# An antibody Fv against a Helicobacter pylori winged helix-turn-helix protein

The surface this antibody covers is largely helical, with an adjoining strand and loops, and mixes aromatic side chains with charged ones. It belongs to a winged helix-turn-helix domain-containing protein from Helicobacter pylori. All structures and outcomes here come from computational prediction, and none from a binding experiment.

Target: MTKVDAIKKVMEDNKGIVSWTILYNQIEKYYPSIRAPKEWEAGLRGVLYREIRNHKNFKKVGLSLYALLDYQKKS

Starting Fv: VH: QVQLKESGPGLVAPSQSLSITCTVSGFSLTDNDVNWVRQPPGKGLEWLGMIDVFGYTEYNSALKSRLSISKDNSKSQVFLKMNSLHTDDTARYYCARSEGSGMDYWGQGTTLTVSS VL: DIQMTQSPASLSASVGETVTITCRASGNIFGSLAWYQQKQGKSPQLLVYYTNRLQDGVPSRFSGSGSGTQYSLKINSLQPEDFGSYYCQHNFGSPYTFGGGTKLEIK

The two are predicted to dock like this:
Amino acid sequence: MTKVDAIKKVMEDNKGIVSWTILYNQIEKYYPSIRAPKEWEAGLRGVLYREIRNHKNFKKVGLSLYALLDYQKKS
Amino acid sequence: QVQLKESGPGLVAPSQSLSITCTVSGFSLTDNDVNWVRQPPGKGLEWLGMIDVFGYTEYNSALKSRLSISKDNSKSQVFLKMNSLHTDDTARYYCARSEGSGMDYWGQGTTLTVSS
Amino acid sequence: DIQMTQSPASLSASVGETVTITCRASGNIFGSLAWYQQKQGKSPQLLVYYTNRLQDGVPSRFSGSGSGTQYSLKINSLQPEDFGSYYCQHNFGSPYTFGGGTKLEIK
Repeated sequence: MTKVDAIKKVMEDNKGIVSWTILYNQIEKYYPSIRAPKEWEAGLRGVLYREIRNHKNFKKVGLSLYALLDYQKKS
Repeated sequence: QVQLKESGPGLVAPSQSLSITCTVSGFSLTDNDVNWVRQPPGKGLEWLGMIDVFGYTEYNSALKSRLSISKDNSKSQVFLKMNSLHTDDTARYYCARSEGSGMDYWGQGTTLTVSS
Repeated sequence: DIQMTQSPASLSASVGETVTITCRASGNIFGSLAWYQQKQGKSPQLLVYYTNRLQDGVPSRFSGSGSGTQYSLKINSLQPEDFGSYYCQHNFGSPYTFGGGTKLEIK
């Protein structure tokens, strides 16, 4: 399972949207070795930001909030 | 090494505009968000706003109509503009880096005095 | 907007004592809370992020805890260098806000 796949799974568990805190606390469920590198949080952010810059998989939906591309905000 | 440094006018008359520049080094503005925070003399910290790695901005709701934050990634500079200054805007103004974990590096701050 | 209510506003304690500073959020911030220390005439410094994660170089006598709307910073075995002001700050999904601060004075 890639880090991208794990981020998707955490978002799916949270109705398509996460904060940084939700993502960092829950990602280990799908990526058990995620915390092995010392700077694992920065690495995970880099993955998320690269995907968003490339218009793949994820989008920013608010201050510190990120979602699946197909996420529809309830009004 | 990560550094941020604020540069501003020092003294400004009421009703005029403030412009402060934050020059950063040791990190890229495409990798980290930058926040603006102020502290009036003898008082607490007040978050003013931020600009994220993508260039999106968010502002303190009470001040939003007077604030504008922008950046130039190639120059490693973040800009704060505040219009319609009051004497109550007298404070020390900081820029601070964040990376989803809080504001881990702060500039030394620059003092703004709004006085006739 | 989520408001942070910090208490106490000021606190006097002796070296070697344990102190606790609290913050209450007006809505759930899901652990997205940081603590800062500010010494007189200096810039703030990050102590704790994500409720209970210590920033590198922060002594282990500092600890954070909490969930939902209730959060605390605990300083065990208070040292002379710990006096100053302390601020909580949330960074969850809305404009960030700081608590009002706690001035910690050493007796």

HC and LC mark the antibody's heavy and light chains, numbered sequentially along each chain. Each trial is compared with the baseline, the best design up to that point.

## Trial 1: HC E99→N

HC E99, in CDR-H3, lies against target R45 and forms a salt bridge with it. Replacing it with asparagine brings a predicted gain and sets a new baseline.

N99 stays against R45 and makes a backbone hydrogen bond to it, while HC D52 loses its packing against target K60. Giving up a salt bridge may pay because target E41 is nearby, making the site less welcoming to an acid than R45 suggests.

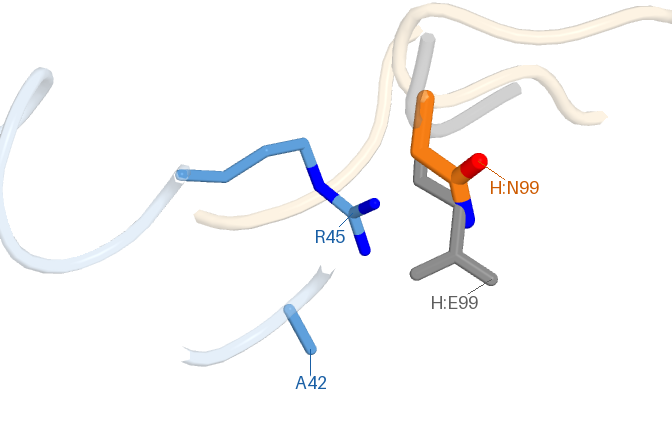
HC E99→N with target A42 and R45, showing the old side chain in gray, the new in orange and target residues in blue. In every panel, a dashed line is a polar contact in that particular model; some don't hold up in repeat predictions, and the text doesn't count them.

## Trial 2: HC T30→E

The backbone of HC T30, in CDR-H1, hydrogen-bonds to target R53. With glutamate here, predicted binding is unchanged, and the baseline stands.

The bond persists, as might be expected of a main-chain contact, and HC D52 again rests against target K60.

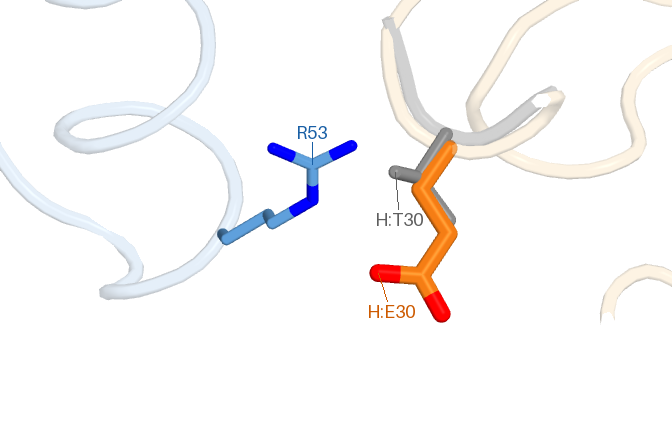
HC T30→E beside target R53.

## Trial 3: LC Y49→K

LC Y49, a framework residue, only grazes target E41 in the baseline. The mutation to lysine is predicted to be beneficial and is carried forward.

K49 forms a salt bridge with E41. Charge pairing probably explains the gain, which comes despite the loss of the backbone bond between HC N99 and target R45.

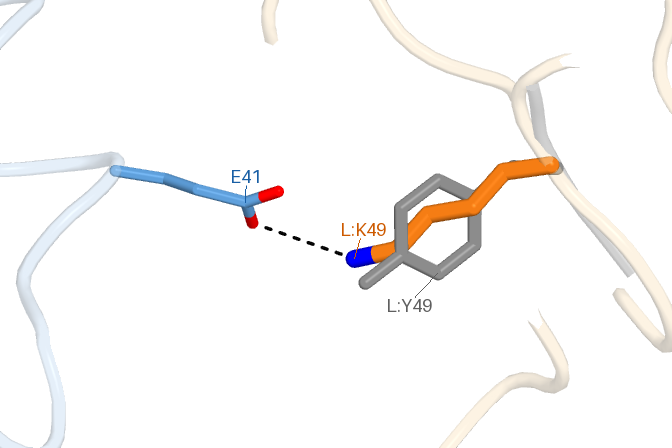
LC Y49→K beside target E41.

## Trial 4: LC S94→N

LC S94, in CDR-L3, brushes target L63. Asparagine is predicted to be neutral and is not kept.

The contact remains faint, and another small polar group presumably offers a leucine nothing new.

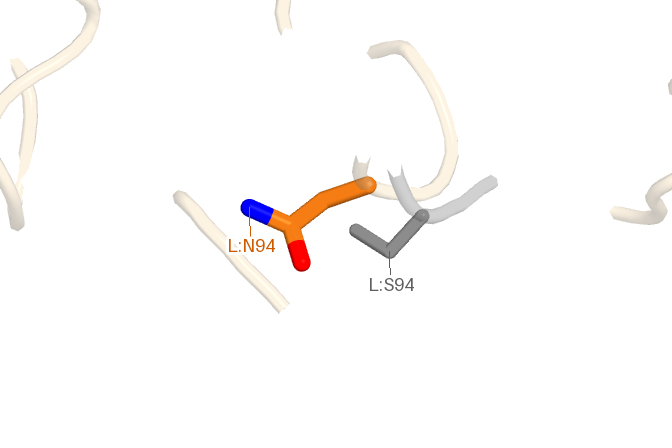
LC S94→N, with no target residue close enough to draw.

## Trial 5: HC G100→Y and LC Y50→N

HC G100, in CDR-H3, lightly contacts target W20 and S64, while LC Y50, in CDR-L2, lies against target T21 and Y24. Together the mutations cause a large predicted loss and are discarded.

Y100 presses against target W20, R45 and Y49, and HC N99 loses its packing with R45. N50 touches and hydrogen-bonds to T21 but leaves Y24. Crowding by the new ring, removal of the old one, or both could be responsible.

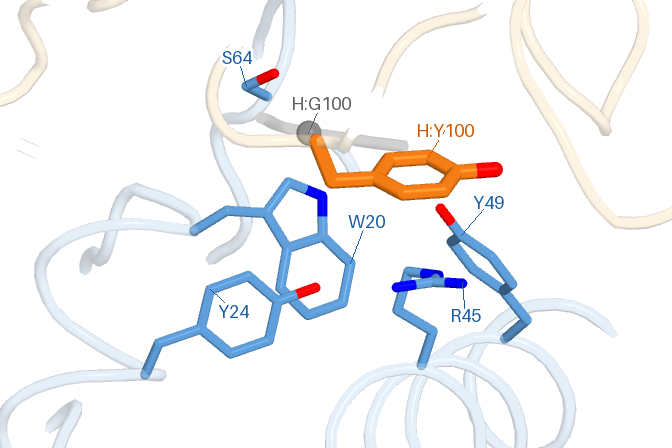
HC G100→Y among target W20, Y24, R45, Y49 and S64.

## Trial 6: HC D52→E

HC D52, in CDR-H2, forms a salt bridge with target K60. Lengthening it to glutamate leaves predicted binding unchanged, so aspartate stays.

E52 keeps the bridge, reaches target L63 and hydrogen-bonds to target S64. HC D31 also pairs with target R53, and HC Y56 meets L63. The contacts do not explain why these additions bring no benefit.

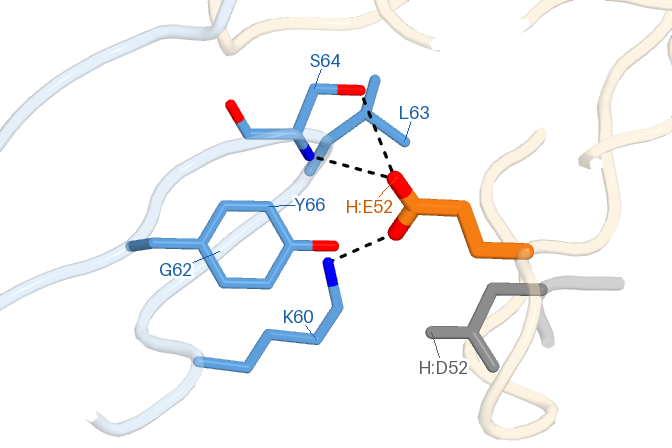
HC D52→E with target K60, G62, L63, S64 and Y66.

## Trial 7: HC S101→V

HC S101, in CDR-H3, has no consistent contact with the target. With valine, predicted binding is improved, and this design becomes the baseline.

V101 nestles against target W20 and Y24, and LC S94 settles against target L63. The branched, nonpolar side chain likely covers aromatic surface that serine left unused.

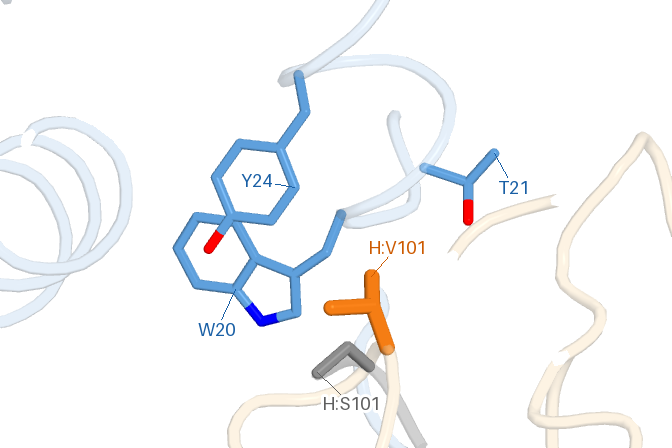
HC S101→V with target W20, T21 and Y24.

## Trial 8: HC N99→F

HC N99 rests against target R45. Phenylalanine produces a large predicted loss, so asparagine remains.

F99 contacts target A42 as well as R45. Although aromatic rings often pair well with arginine, this one may be too bulky or too nonpolar for the site.

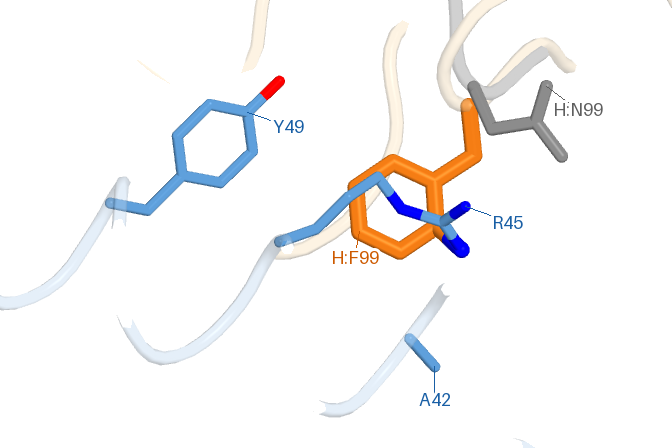
HC N99→F with target A42, R45 and Y49.

## Trial 9: LC F30→I

LC F30, in CDR-L1, makes glancing contact with target T21. Isoleucine is predicted to be neutral, and the baseline holds.

Its contact is equally marginal, suggesting that the ring contributes little at this edge.

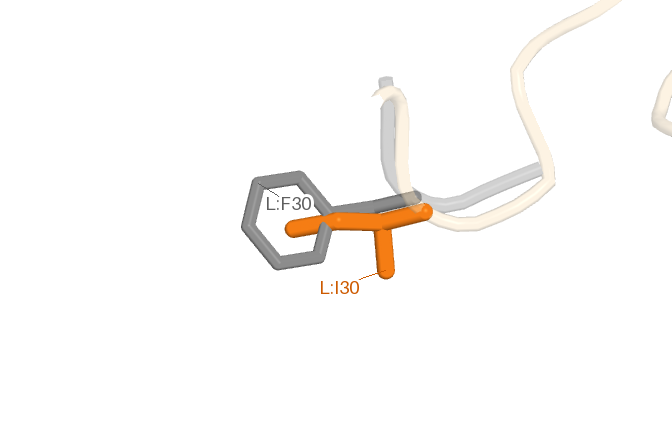
LC F30→I, with no target residue near enough to show.

## Trial 10: HC G100→A

HC G100 just reaches target W20 and S64. When it becomes alanine, predicted binding is reduced, and glycine is retained.

A100 sits against W20, and LC Y50 gains contact with target E41. Since even a methyl group is costly, the loop may need glycine's small size or backbone freedom. That would also fit the result with tyrosine in trial 5.

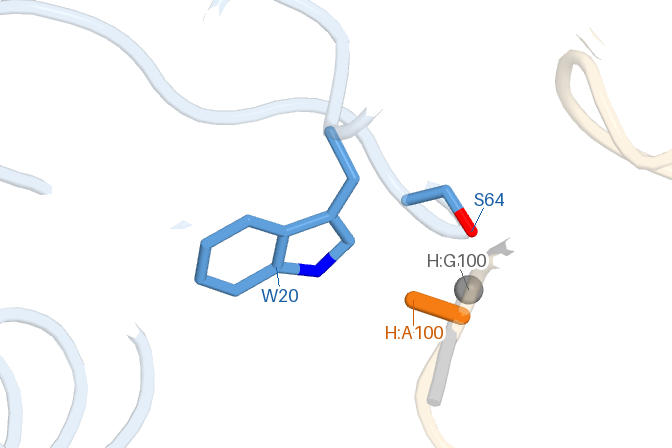
HC G100→A with target W20 and S64.

## Trial 11: HC E58→D and HC N99→E

HC E58, in CDR-H2, leans on target L63, and HC N99 on target R45. The pair of mutations is predicted to be deleterious and is dropped.

The shorter D58 scarcely reaches L63. E99 makes a backbone hydrogen bond to R45 but brings its negative charge close to target E41. Repulsion would agree with trial 1, though weaker packing at L63 may share the blame.

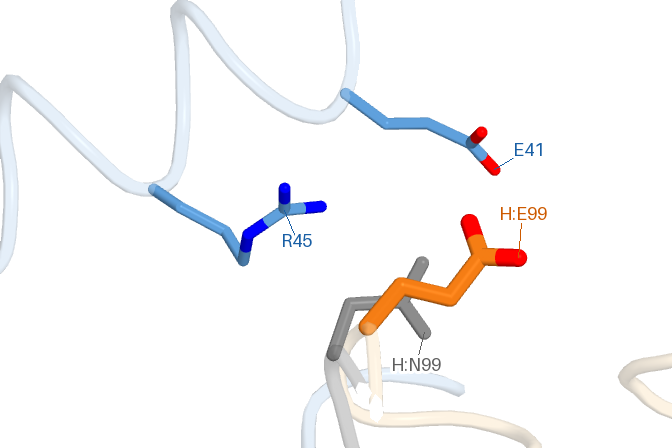
HC N99→E with target E41 and R45.

## Trial 12: HC V53→L and LC G31→L

HC V53, in CDR-H2, sits against target Y49, and LC G31, in CDR-L1, skims target T21. The two leucines give a predicted loss, leaving the baseline in place.

HC L53 still contacts Y49, and LC L31 brushes target T21 and N25. HC D31 gains a salt bridge to target R53, but HC F54 loses its packing against that arginine, perhaps displaced by its larger neighbor.

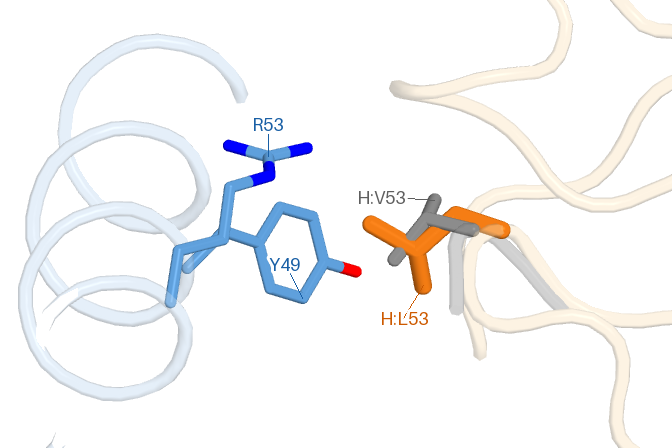
HC V53→L with target Y49 and R53.

## Trial 13: LC G31→L

LC G31, with its faint contact to target T21, now changes alone. Predicted binding is unchanged, and the mutation is not kept.

The leucine again only brushes target T21 and N25. This points to HC V53→L, alone or in combination, as the source of the loss in trial 12.

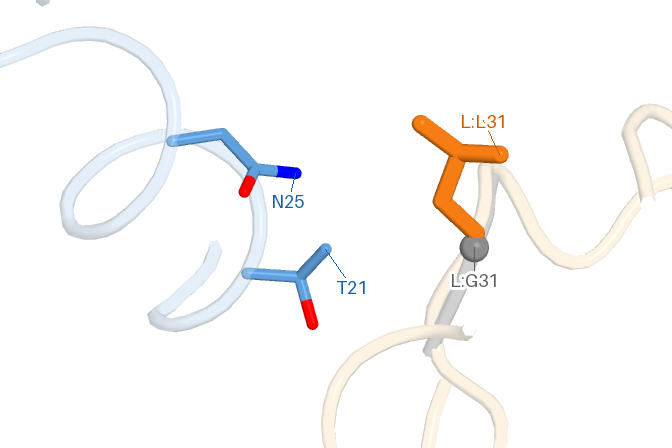
LC G31→L with target T21 and N25.

## Trial 14: HC Y56→D

HC Y56, in CDR-H2, lies along target K60. Aspartate is predicted to be neutral, so tyrosine stays.

D56 forms a salt bridge with K60. Lysine offers both a hydrocarbon stem and a charged tip, and engaging either seems to serve about equally here.

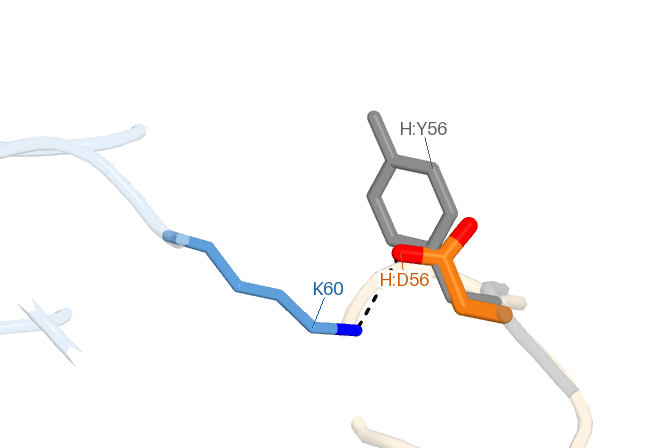
HC Y56→D beside target K60.

## Trial 15: HC N32→Y and HC S98→G

HC N32, in CDR-H1, grazes target R45, while HC S98, in CDR-H3, makes no lasting target contact. The combination yields a predicted gain and becomes the baseline.

Y32 lightly contacts target A42 and R45, G98 still has no consistent partner, and LC Y50 gains packing with target E41. These small changes do not clearly explain the gain, and neither mutation can be credited alone.

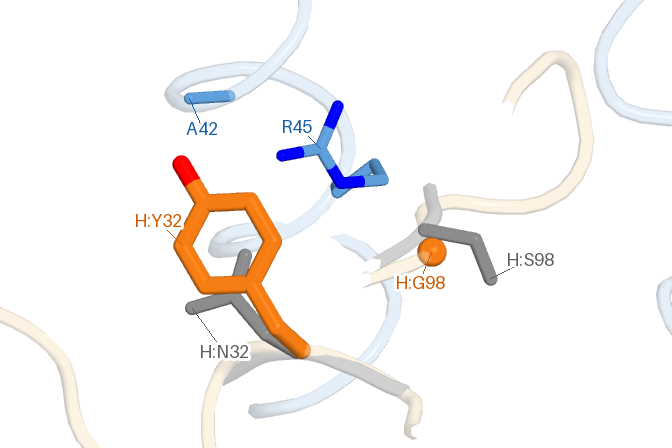
HC N32→Y and HC S98→G with target A42 and R45.

## The final design

The best design carries HC N32→Y, S98→G, E99→N and S101→V, plus LC Y49→K. It shows a large predicted gain over the start, and its interface is modelled with confidence.

Final Fv: VH: QVQLKESGPGLVAPSQSLSITCTVSGFSLTDYDVNWVRQPPGKGLEWLGMIDVFGYTEYNSALKSRLSISKDNSKSQVFLKMNSLHTDDTARYYCARGNGVGMDYWGQGTTLTVSS VL: DIQMTQSPASLSASVGETVTITCRASGNIFGSLAWYQQKQGKSPQLLVKYTNRLQDGVPSRFSGSGSGTQYSLKINSLQPEDFGSYYCQHNFGSPYTFGGGTKLEIK

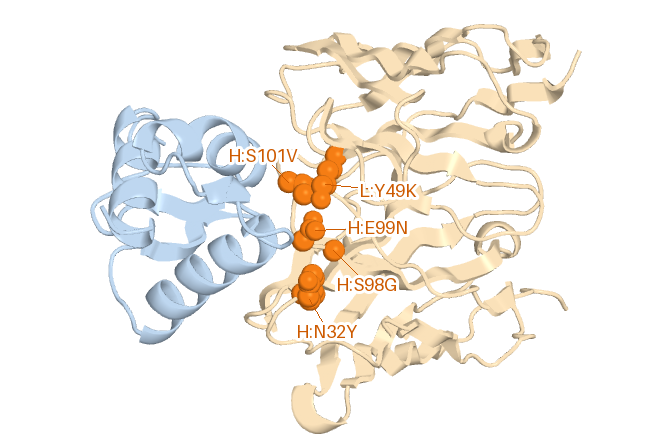
The final complex, with the target in pale blue, the binder in pale orange and side chains that differ from the start as orange spheres.

## What this target wants

The predictions favor nonpolar cover for the target's exposed aromatics. HC V101 meets target W20 and Y24, LC Y50 lies against target T21 and Y24, and HC V53 and F54 cover target Y49, with F54 also reaching target I52 and R53. HC M50 and E58 and LC S94 and Y96 surround target L63.

Among the charged sites, the predictions favor lysine at LC 49 opposite target E41, and a modest, neutral polar residue at HC 99 beside target R45. Target K60 pairs with either acid at HC 52 and accepts tyrosine or aspartate at HC 56. Tyrosine at HC 32 and glycine at HC 98 are supported only as a pair.

The changes to avoid, by these predictions, are an acid or a large ring at HC 99, a side chain at HC 100, and probably extra bulk at HC 53. The mutations tried at HC 30 and LC 30, 31 and 94 make little predicted difference.